# Designing a minibinder against a Sungbacteria phosphotransferase domain protein

The target is an aminoglycoside phosphotransferase domain-containing protein from Candidatus Sungbacteria.

Target sequence: MPEQKFINWAEEQLKGNASLTKENYGDQSKVFKLHAASGNYFLKIGAGLEKERERLEWLNGKLPVPKVVGFTKIDDKDALLLSAIEGKNLAALSKEWPAEKVVDKLVKALHQFHAIDAKNCPFGNFEADKVLVHSDACLPNFIFQDDNFSGYIDLGELIIANPELDFSAAIWSLQYNLGVGYGRMFLEKYGVENVTDEMVERLRLKYEDMQKEWGL

Starting binder: SELEELREAFREFLEVSRRDGLTRSRVRGMIRRMRAAGMDADDAARFREIIGFDDPAEAIAAFDELVARHE

Folding the sequences together gives this model.
């Protein structure tokens, strides 16, 4: 459970009482789900959360992402309060849906993300071969409700980069959840030309190499 | 203790990852906690093997053994 000061602050932002459940560990943070009369929220407590706040504020109105309800610093820790994106994540849905449906949904959601006009994006330099990328485009970060795309989560590492950064995460996550072969299907359906097994494995291993980096 | 907290963090990591899937952010978070507890790159490599186990009881036992090496 978080210290009471963080709970008090969150309830002040919500103008009401909330019950909490411990939800997850992030890179440099702990995440708690809040249940209030007004709906569901996530409270993140830790370090490096100003990056996520800034990215979510820039994305507001451009893509379906959590809304920033509040941000503060208490006892040298960041506190970030977000609206919840309702639904199930695509990794959970991969246990229920046909594999090709999972790939189709991921292709569509990632195409939409990469299509955002990034000319005025402050999180990198826009260049002809670069797009807005999620940076951790794994299945859990795409939320669906009743077959409909609800939104993207975990946007703290969003940058302007080559889309292969997101292909690497997508391919790795598809293989982890569904097995071999779906990374190739993803690249082909996304519209990548001249897809080879060597290209798929190179991109998958790129993501694994990033995970192996000690000291992140 | 730090090591007891790390064991609990791993159990929560497994529970969440089975429910919601695995992300780079959650893996990086565990590795940072392991490093803060004095673990090294070989421990991180073992952790990455352990999270690939199908049976959560085997994963928990293997992680407990990994932590025990630092007691």
């Amino acid at each position: 459970m978080p210290e009471q000061k963080f709970i008090n602050w969150a309830e002040e932002q919500l103008k009401g009482n909330a019950s909490l459940t411990k939800e997850n560990y992030g890179d440099q943070s702990k995440v708690f789900k809040l249940h209030a009369a007004s709906g569901n929220y996530f409270l993140k407590i830790g370090a490096g959360l100003e990056k996520e706040r800034e990215r979510l504020e820039w994305l507001n109105g451009k893509l379906p992402v959590p809304k920033v309800v509040g941000f503060t610093k208490i006892d040298d820790k960041d506190a970030l309060l977000l609206s919840a994106i309702e639904g199930k994540n695509l990794a959970a849905l991969s246990k229920e849906w046909p594999a090709e449906k999972v790939v189709d949904k991921l292709v569509k959601a990632l195409h939409q993300f990469h299509a955002i006009d990034a000319k005025n994006c402050p999180f990198g330099n826009f260049e002809a071969d670069k797009v807005l990328v999620h940076s951790d485009a794994c299945l859990p970060n795409f939320i669906f409700q009743d077959d409909n795309f609800s939104g993207y989560i975990d946007l703290g590492e969003l940058i302007i980069a080559n889309p292969e950064l997101d292909f690497s995460a997508a391919i790795w996550s598809l293989q982890y959840n569904l097995g071999v072969g779906y990374g190739r299907m993803f690249l082909e359906k996304y519209g990548v030309e001249n897809v080879t097994d060597e290209m798929v494995e190179r991109l998958r291993l790129k993501y694994e190499d990033m995970q192996k980096e000690w000291g992140l | 203790s730090e090591l007891e907290e790390l064991r609990e963090a791993f159990r929560e990591f497994l529970e969440v990852s089975r429910r919601d899937g695995l992300t780079r952010s959650r893996v990086r978070g565990m590795i940072r906690r392991m490093r803060a507890a004095g673990m090294d790159a070989d421990d991180a490599a073992r952790f990455r093997e352990i999270i690939g186990f199908d049976d959560p009881a085997e994963a928990i036992a293997a992680f407990d053994e990994l932590v025990a090496r630092h007691e």

Every structure and outcome here is a computational prediction, with no laboratory measurement behind it.

## The loop after helix 1

The first mutation is L22A, in the loop between the binder's first two helices. Against the starting sequence, this variant is predicted to win on affinity. Leucine rests against the target's W172 and Y176. Alanine gives up that packing, and its backbone forms a hydrogen bond to the target's Q211.

Helix 1 adjusts too, with the binder's E5 gaining a salt bridge to the target's K30, while the binder's R18 loses its backbone bond to the target's K95. A smaller side chain may let the loop settle more comfortably. L22A becomes part of the parent sequence, the best design so far.

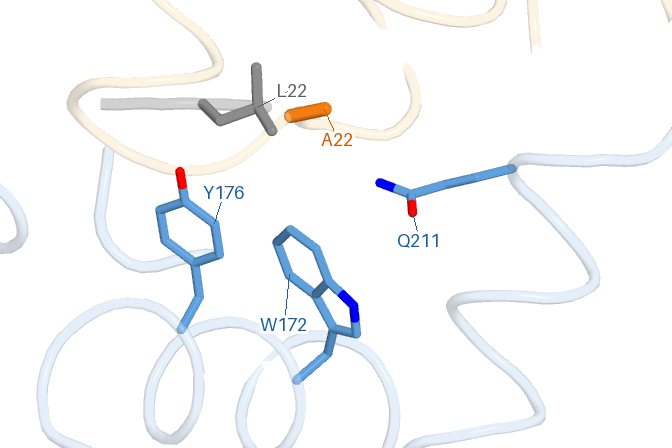
L22A near the target's W172, Y176 and Q211, with the old side chain in gray, the new one in orange and target residues in blue. Here and below, any dashes link polar atoms that lie close in one sampled model; the discussion ignores those that don't recur across predictions.

In silico, A22V at the same position should lower affinity for the target. Valine restores contact with the target's W172 and Y176, but the bond to Q211 and the binder's E5 salt bridge disappear. Both larger residues touch the aromatic pair and both trail alanine, suggesting that the loop's fit matters more than extra hydrophobic contact. Alanine stays.

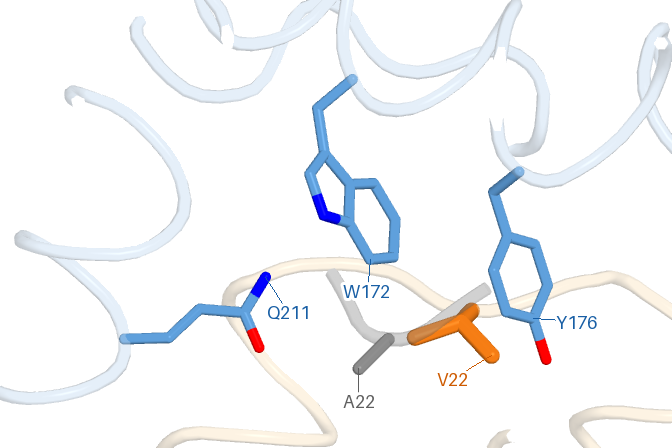
A22V with the target's W172, Y176 and Q211.

## Along helix 2

The predicted outcome of R33K for target engagement is a large loss. The binder's arginine lies against the target's Y25 and hydrogen bonds to the backbone of G26 and S29. With lysine, the model finds no reliable binding arrangement. Charge is preserved, so this pose probably depends on arginine's reach and its flat guanidinium group, which can bond in several directions.

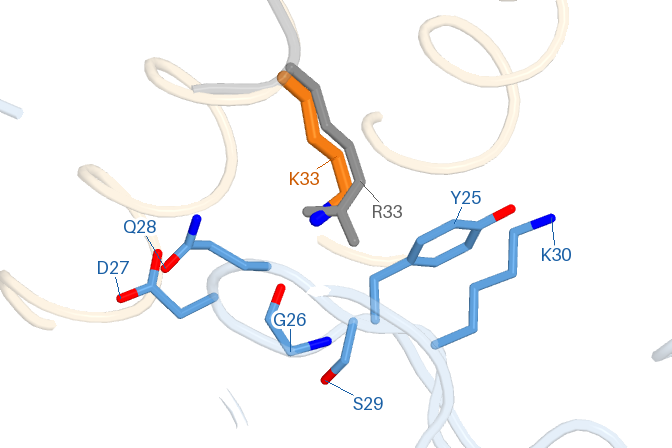
R33K laid onto the parent's pose, beside target residues Y25 through K30.

Compared with the parent sequence, the I31L variant comes out ahead on predicted affinity. Isoleucine touches the target's W214 and L216, whereas leucine touches only W214. The target's L216 meanwhile trades contact with the binder's R35 for contact with its R28. These small shifts don't clearly explain the gain, though leucine generally suits a helix better than beta-branched isoleucine. I31L is carried forward alongside L22A.

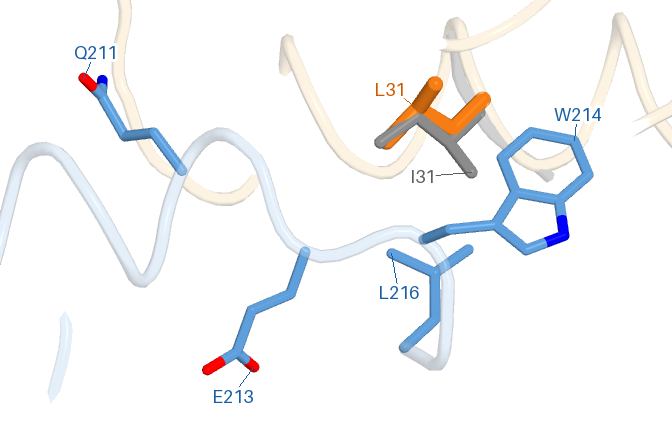
I31L with the target's Q211, E213, W214 and L216.

In the model, S25G should sharply lower affinity. The binder's serine, near the start of helix 2, makes a backbone hydrogen bond to the target's D136, and the glycine variant cannot be placed with confidence. Glycine could in principle make the same bond, so its flexibility may be loosening the turn that presents it.

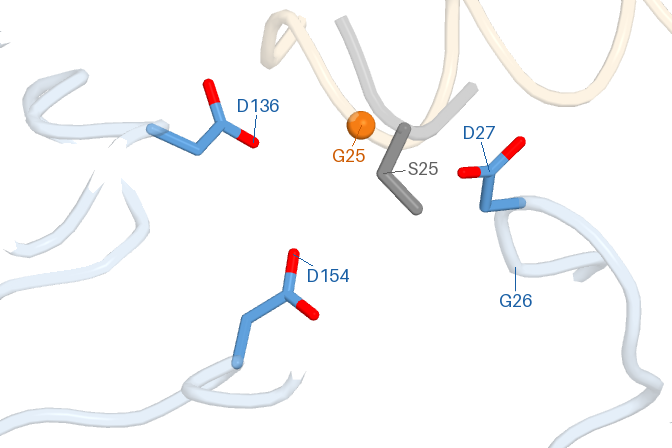
S25G with the target's G26, D27, D136 and D154.

For L31K, the computed effect on engagement is a large loss. Leucine's contact with the target's W214 gives way to an uncertain complex. Isoleucine and leucine both support a defined pose, which suggests that this spot needs a hydrophobic side chain and poorly tolerates a charged tip. The parent sequence keeps leucine.

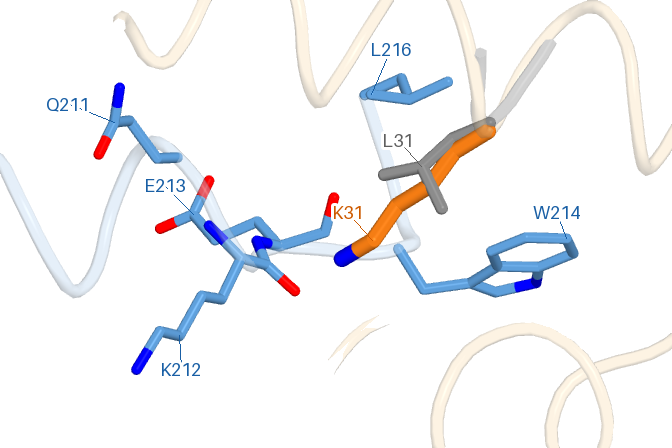
L31K laid onto the parent's pose, near the target's Q211, K212, E213, W214 and L216.

## The loop and helix 3

Against the parent sequence, the loop variant T23W is expected to lose heavily on affinity. The binder's threonine sits against the target's P140, while tryptophan leaves no convincing pose. Its large indole ring probably cannot fit into a space that suits a compact side chain.

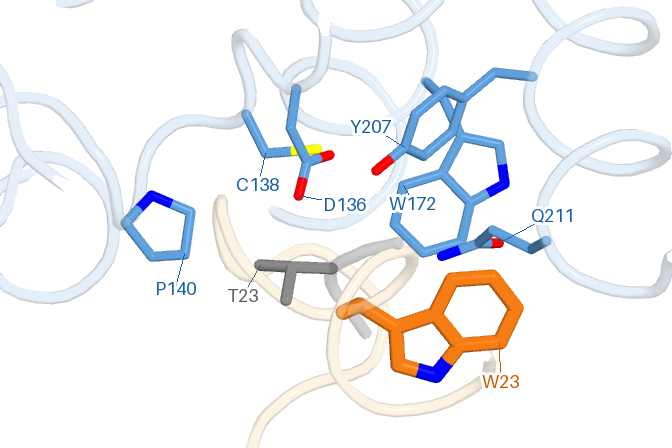
T23W laid onto the parent's pose, among the target's D136, C138, P140, W172, Y207 and Q211.

In silico, R48K in helix 3 should weaken binding considerably. The binder's arginine leans on the target's K212 and hydrogen bonds to its backbone, but the lysine variant has no dependable pose. As at position 33, positive charge alone is insufficient, perhaps because the shorter lysine cannot reproduce arginine's bonding geometry.

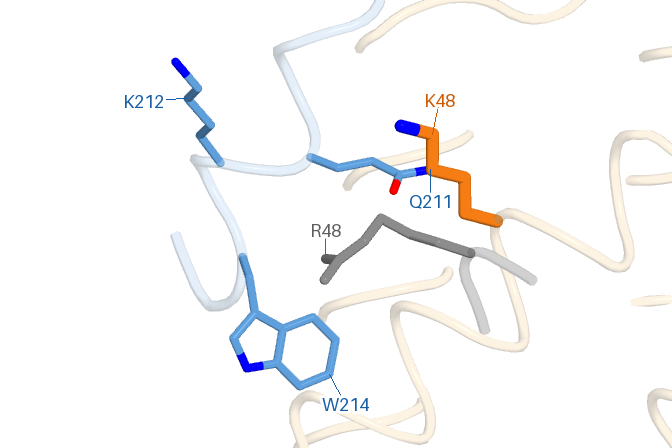
R48K with the target's Q211, K212 and W214.

## The faces of helices 1 and 2

The modelled result of R33G is a steep drop in engagement. Removing the side chain takes away the group that meets the target's Y25 and the backbone of G26 and S29, and no clear pose remains. Glycine may also destabilize the helix, but the similar result with lysine points to a need for arginine's particular contacts in this arrangement.

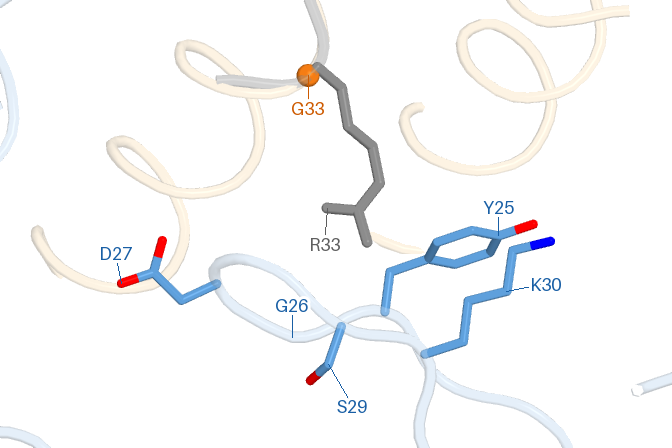
R33G laid onto the parent's pose, near the target's Y25, G26, D27, S29 and K30.

Set against the parent sequence, R28E falls far behind on predicted affinity. The binder's arginine contacts the target's D27 and L216 and forms a salt bridge with E157. With glutamate, the binder's placement becomes uncertain. Reversing the charge probably turns attraction into repulsion beside these acidic target residues.

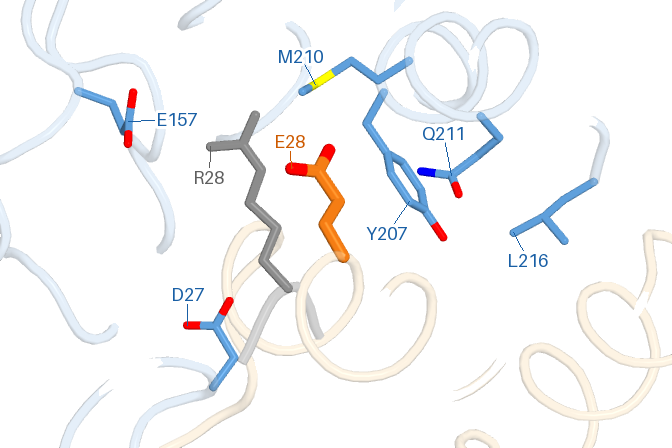
R28E with the target's D27, E157, Y207, M210, Q211 and L216.

By computation, G29A should greatly reduce affinity. The binder's glycine only grazes the target's G26 and D27, yet adding a methyl group leaves no trustworthy pose. Alanine usually stabilizes helices, so the likelier problem is space: glycine may be what lets helix 2 approach this target loop so closely.

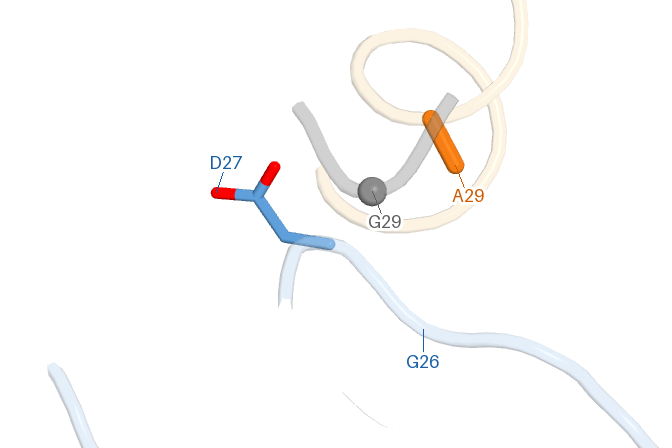
G29A beside the target's G26 and D27.

The predicted consequence of E12R, in helix 1, is a large loss of engagement. The binder's glutamate packs against the target's N24 and Y25 and bonds to the Y25 backbone. Arginine still touches Y25, but leaves N24 and bonds to the backbone of E23 instead.

Elsewhere, the binder's E8 loses a hydrogen bond to the target's Y25, and its D20 loses a salt bridge to the target's K95. The longer, oppositely charged side chain may disturb how the whole helix sits. Glutamate stays.

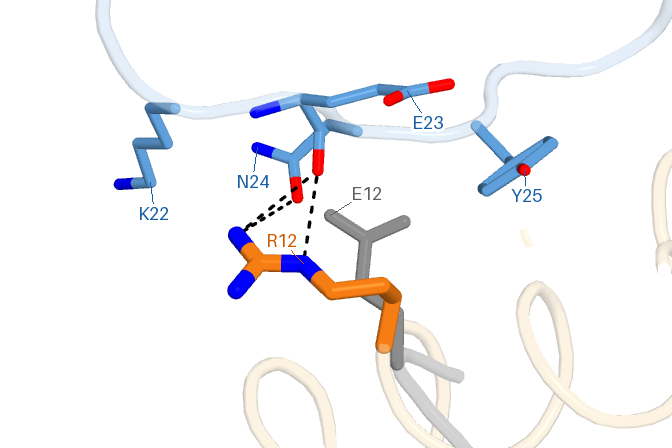
E12R with the target's K22, E23, N24 and Y25.

The helix 2 variant R26V is predicted to lose badly to the parent sequence on affinity. Arginine merely brushes the target's Y25, yet the valine variant has no well-defined placement. That faint contact doesn't explain so large an effect. Valine may fit the helix poorly, or the positive charge may matter at a distance.

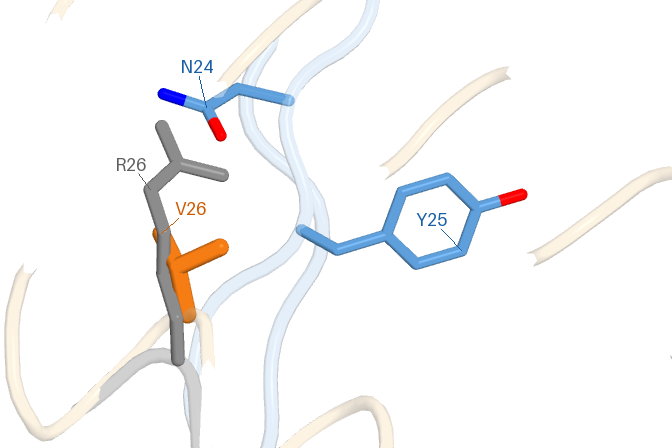
R26V near the target's N24 and Y25.

## Helix 3 and its neighbor

In silico, G52F in helix 3 should raise affinity substantially. Glycine makes no lasting contact with the target, whereas phenylalanine packs against the target's W172, Q175 and Y176. The ring plausibly anchors the binder by covering hydrophobic surface on this aromatic patch.

The pose shifts as well. The binder's S17 now meets the target's Y176, and the backbones of its R18 and D20 bond to the target's K95 and N89, respectively. Earlier in helix 1, E5 loses the target's K30, while E8 and A9 lose the target's Y25. G52F joins the parent sequence.

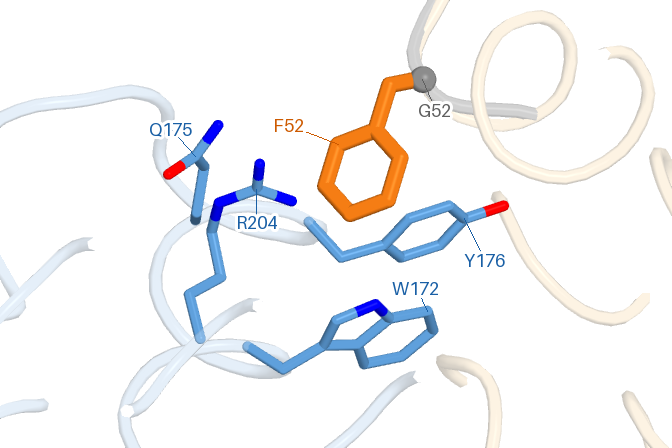
G52F with the old binder laid onto the new pose, beside the target's W172, Q175, Y176 and R204.

For R33M, back in helix 2, the predicted outcome is essentially no change in engagement. In the shifted pose, neither arginine nor methionine keeps a steady contact with the target. The earlier sensitivity of position 33 therefore seems to belong to the old arrangement, although methionine is untested there. The parent sequence keeps arginine.

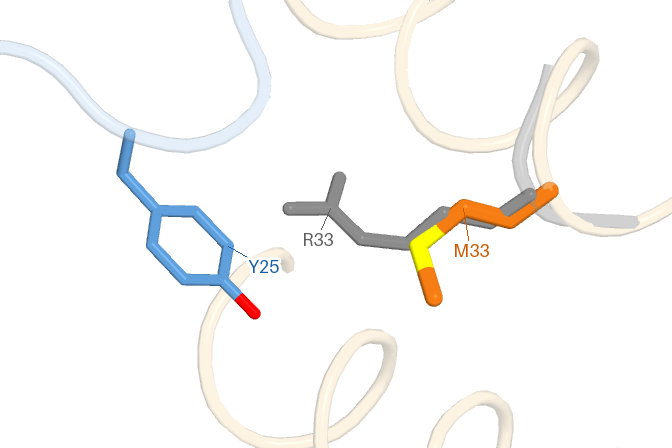
R33M shown with the target's Y25.

## What this target wants

The best design combines L22A, I31L and G52F. It has a confidently modelled interface and is predicted to bind far better than the starting sequence.

Final binder: SELEELREAFREFLEVSRRDGATRSRVRGMLRRMRAAGMDADDAARFREIIFFDDPAEAIAAFDELVARHE

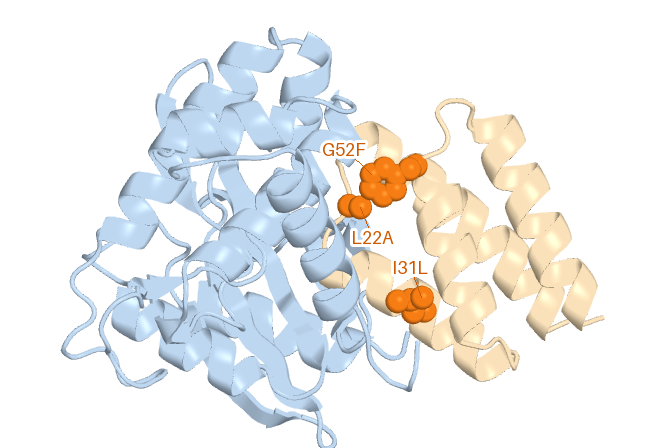
The final complex, with the target in pale blue, the binder in pale orange and side chains that differ from the start as orange spheres.

The predictions favor hydrophobic coverage of the target's W172 and Y176, supplied by the binder's F52 with help from A22, V27 and I51. They also favor leucine at binder position 31, which ends up against the target's L216, while the binder's R32 and R35 lie along W214.

Arginine is preferred at binder positions 28 and 48. In the final pose, R28 pairs with the target's D27 and E213, and R48 bonds to Q211 and the L216 backbone. The binder's R24, never mutated, adds backbone-mediated bonds to the target's S135, D136 and Y207. Small residues suit the tight approach, with alanine at binder position 22, threonine at 23, serine at 25 and glycine at 29.

The predictions argue against bulk at binder positions 22, 23 and 29, glycine at 25, valine at 26, charge reversal at 12 or 28, and lysine at 31 or 48. Those preferences all come from before the pose shift, and position 33 suggests that some may relax when the binder moves.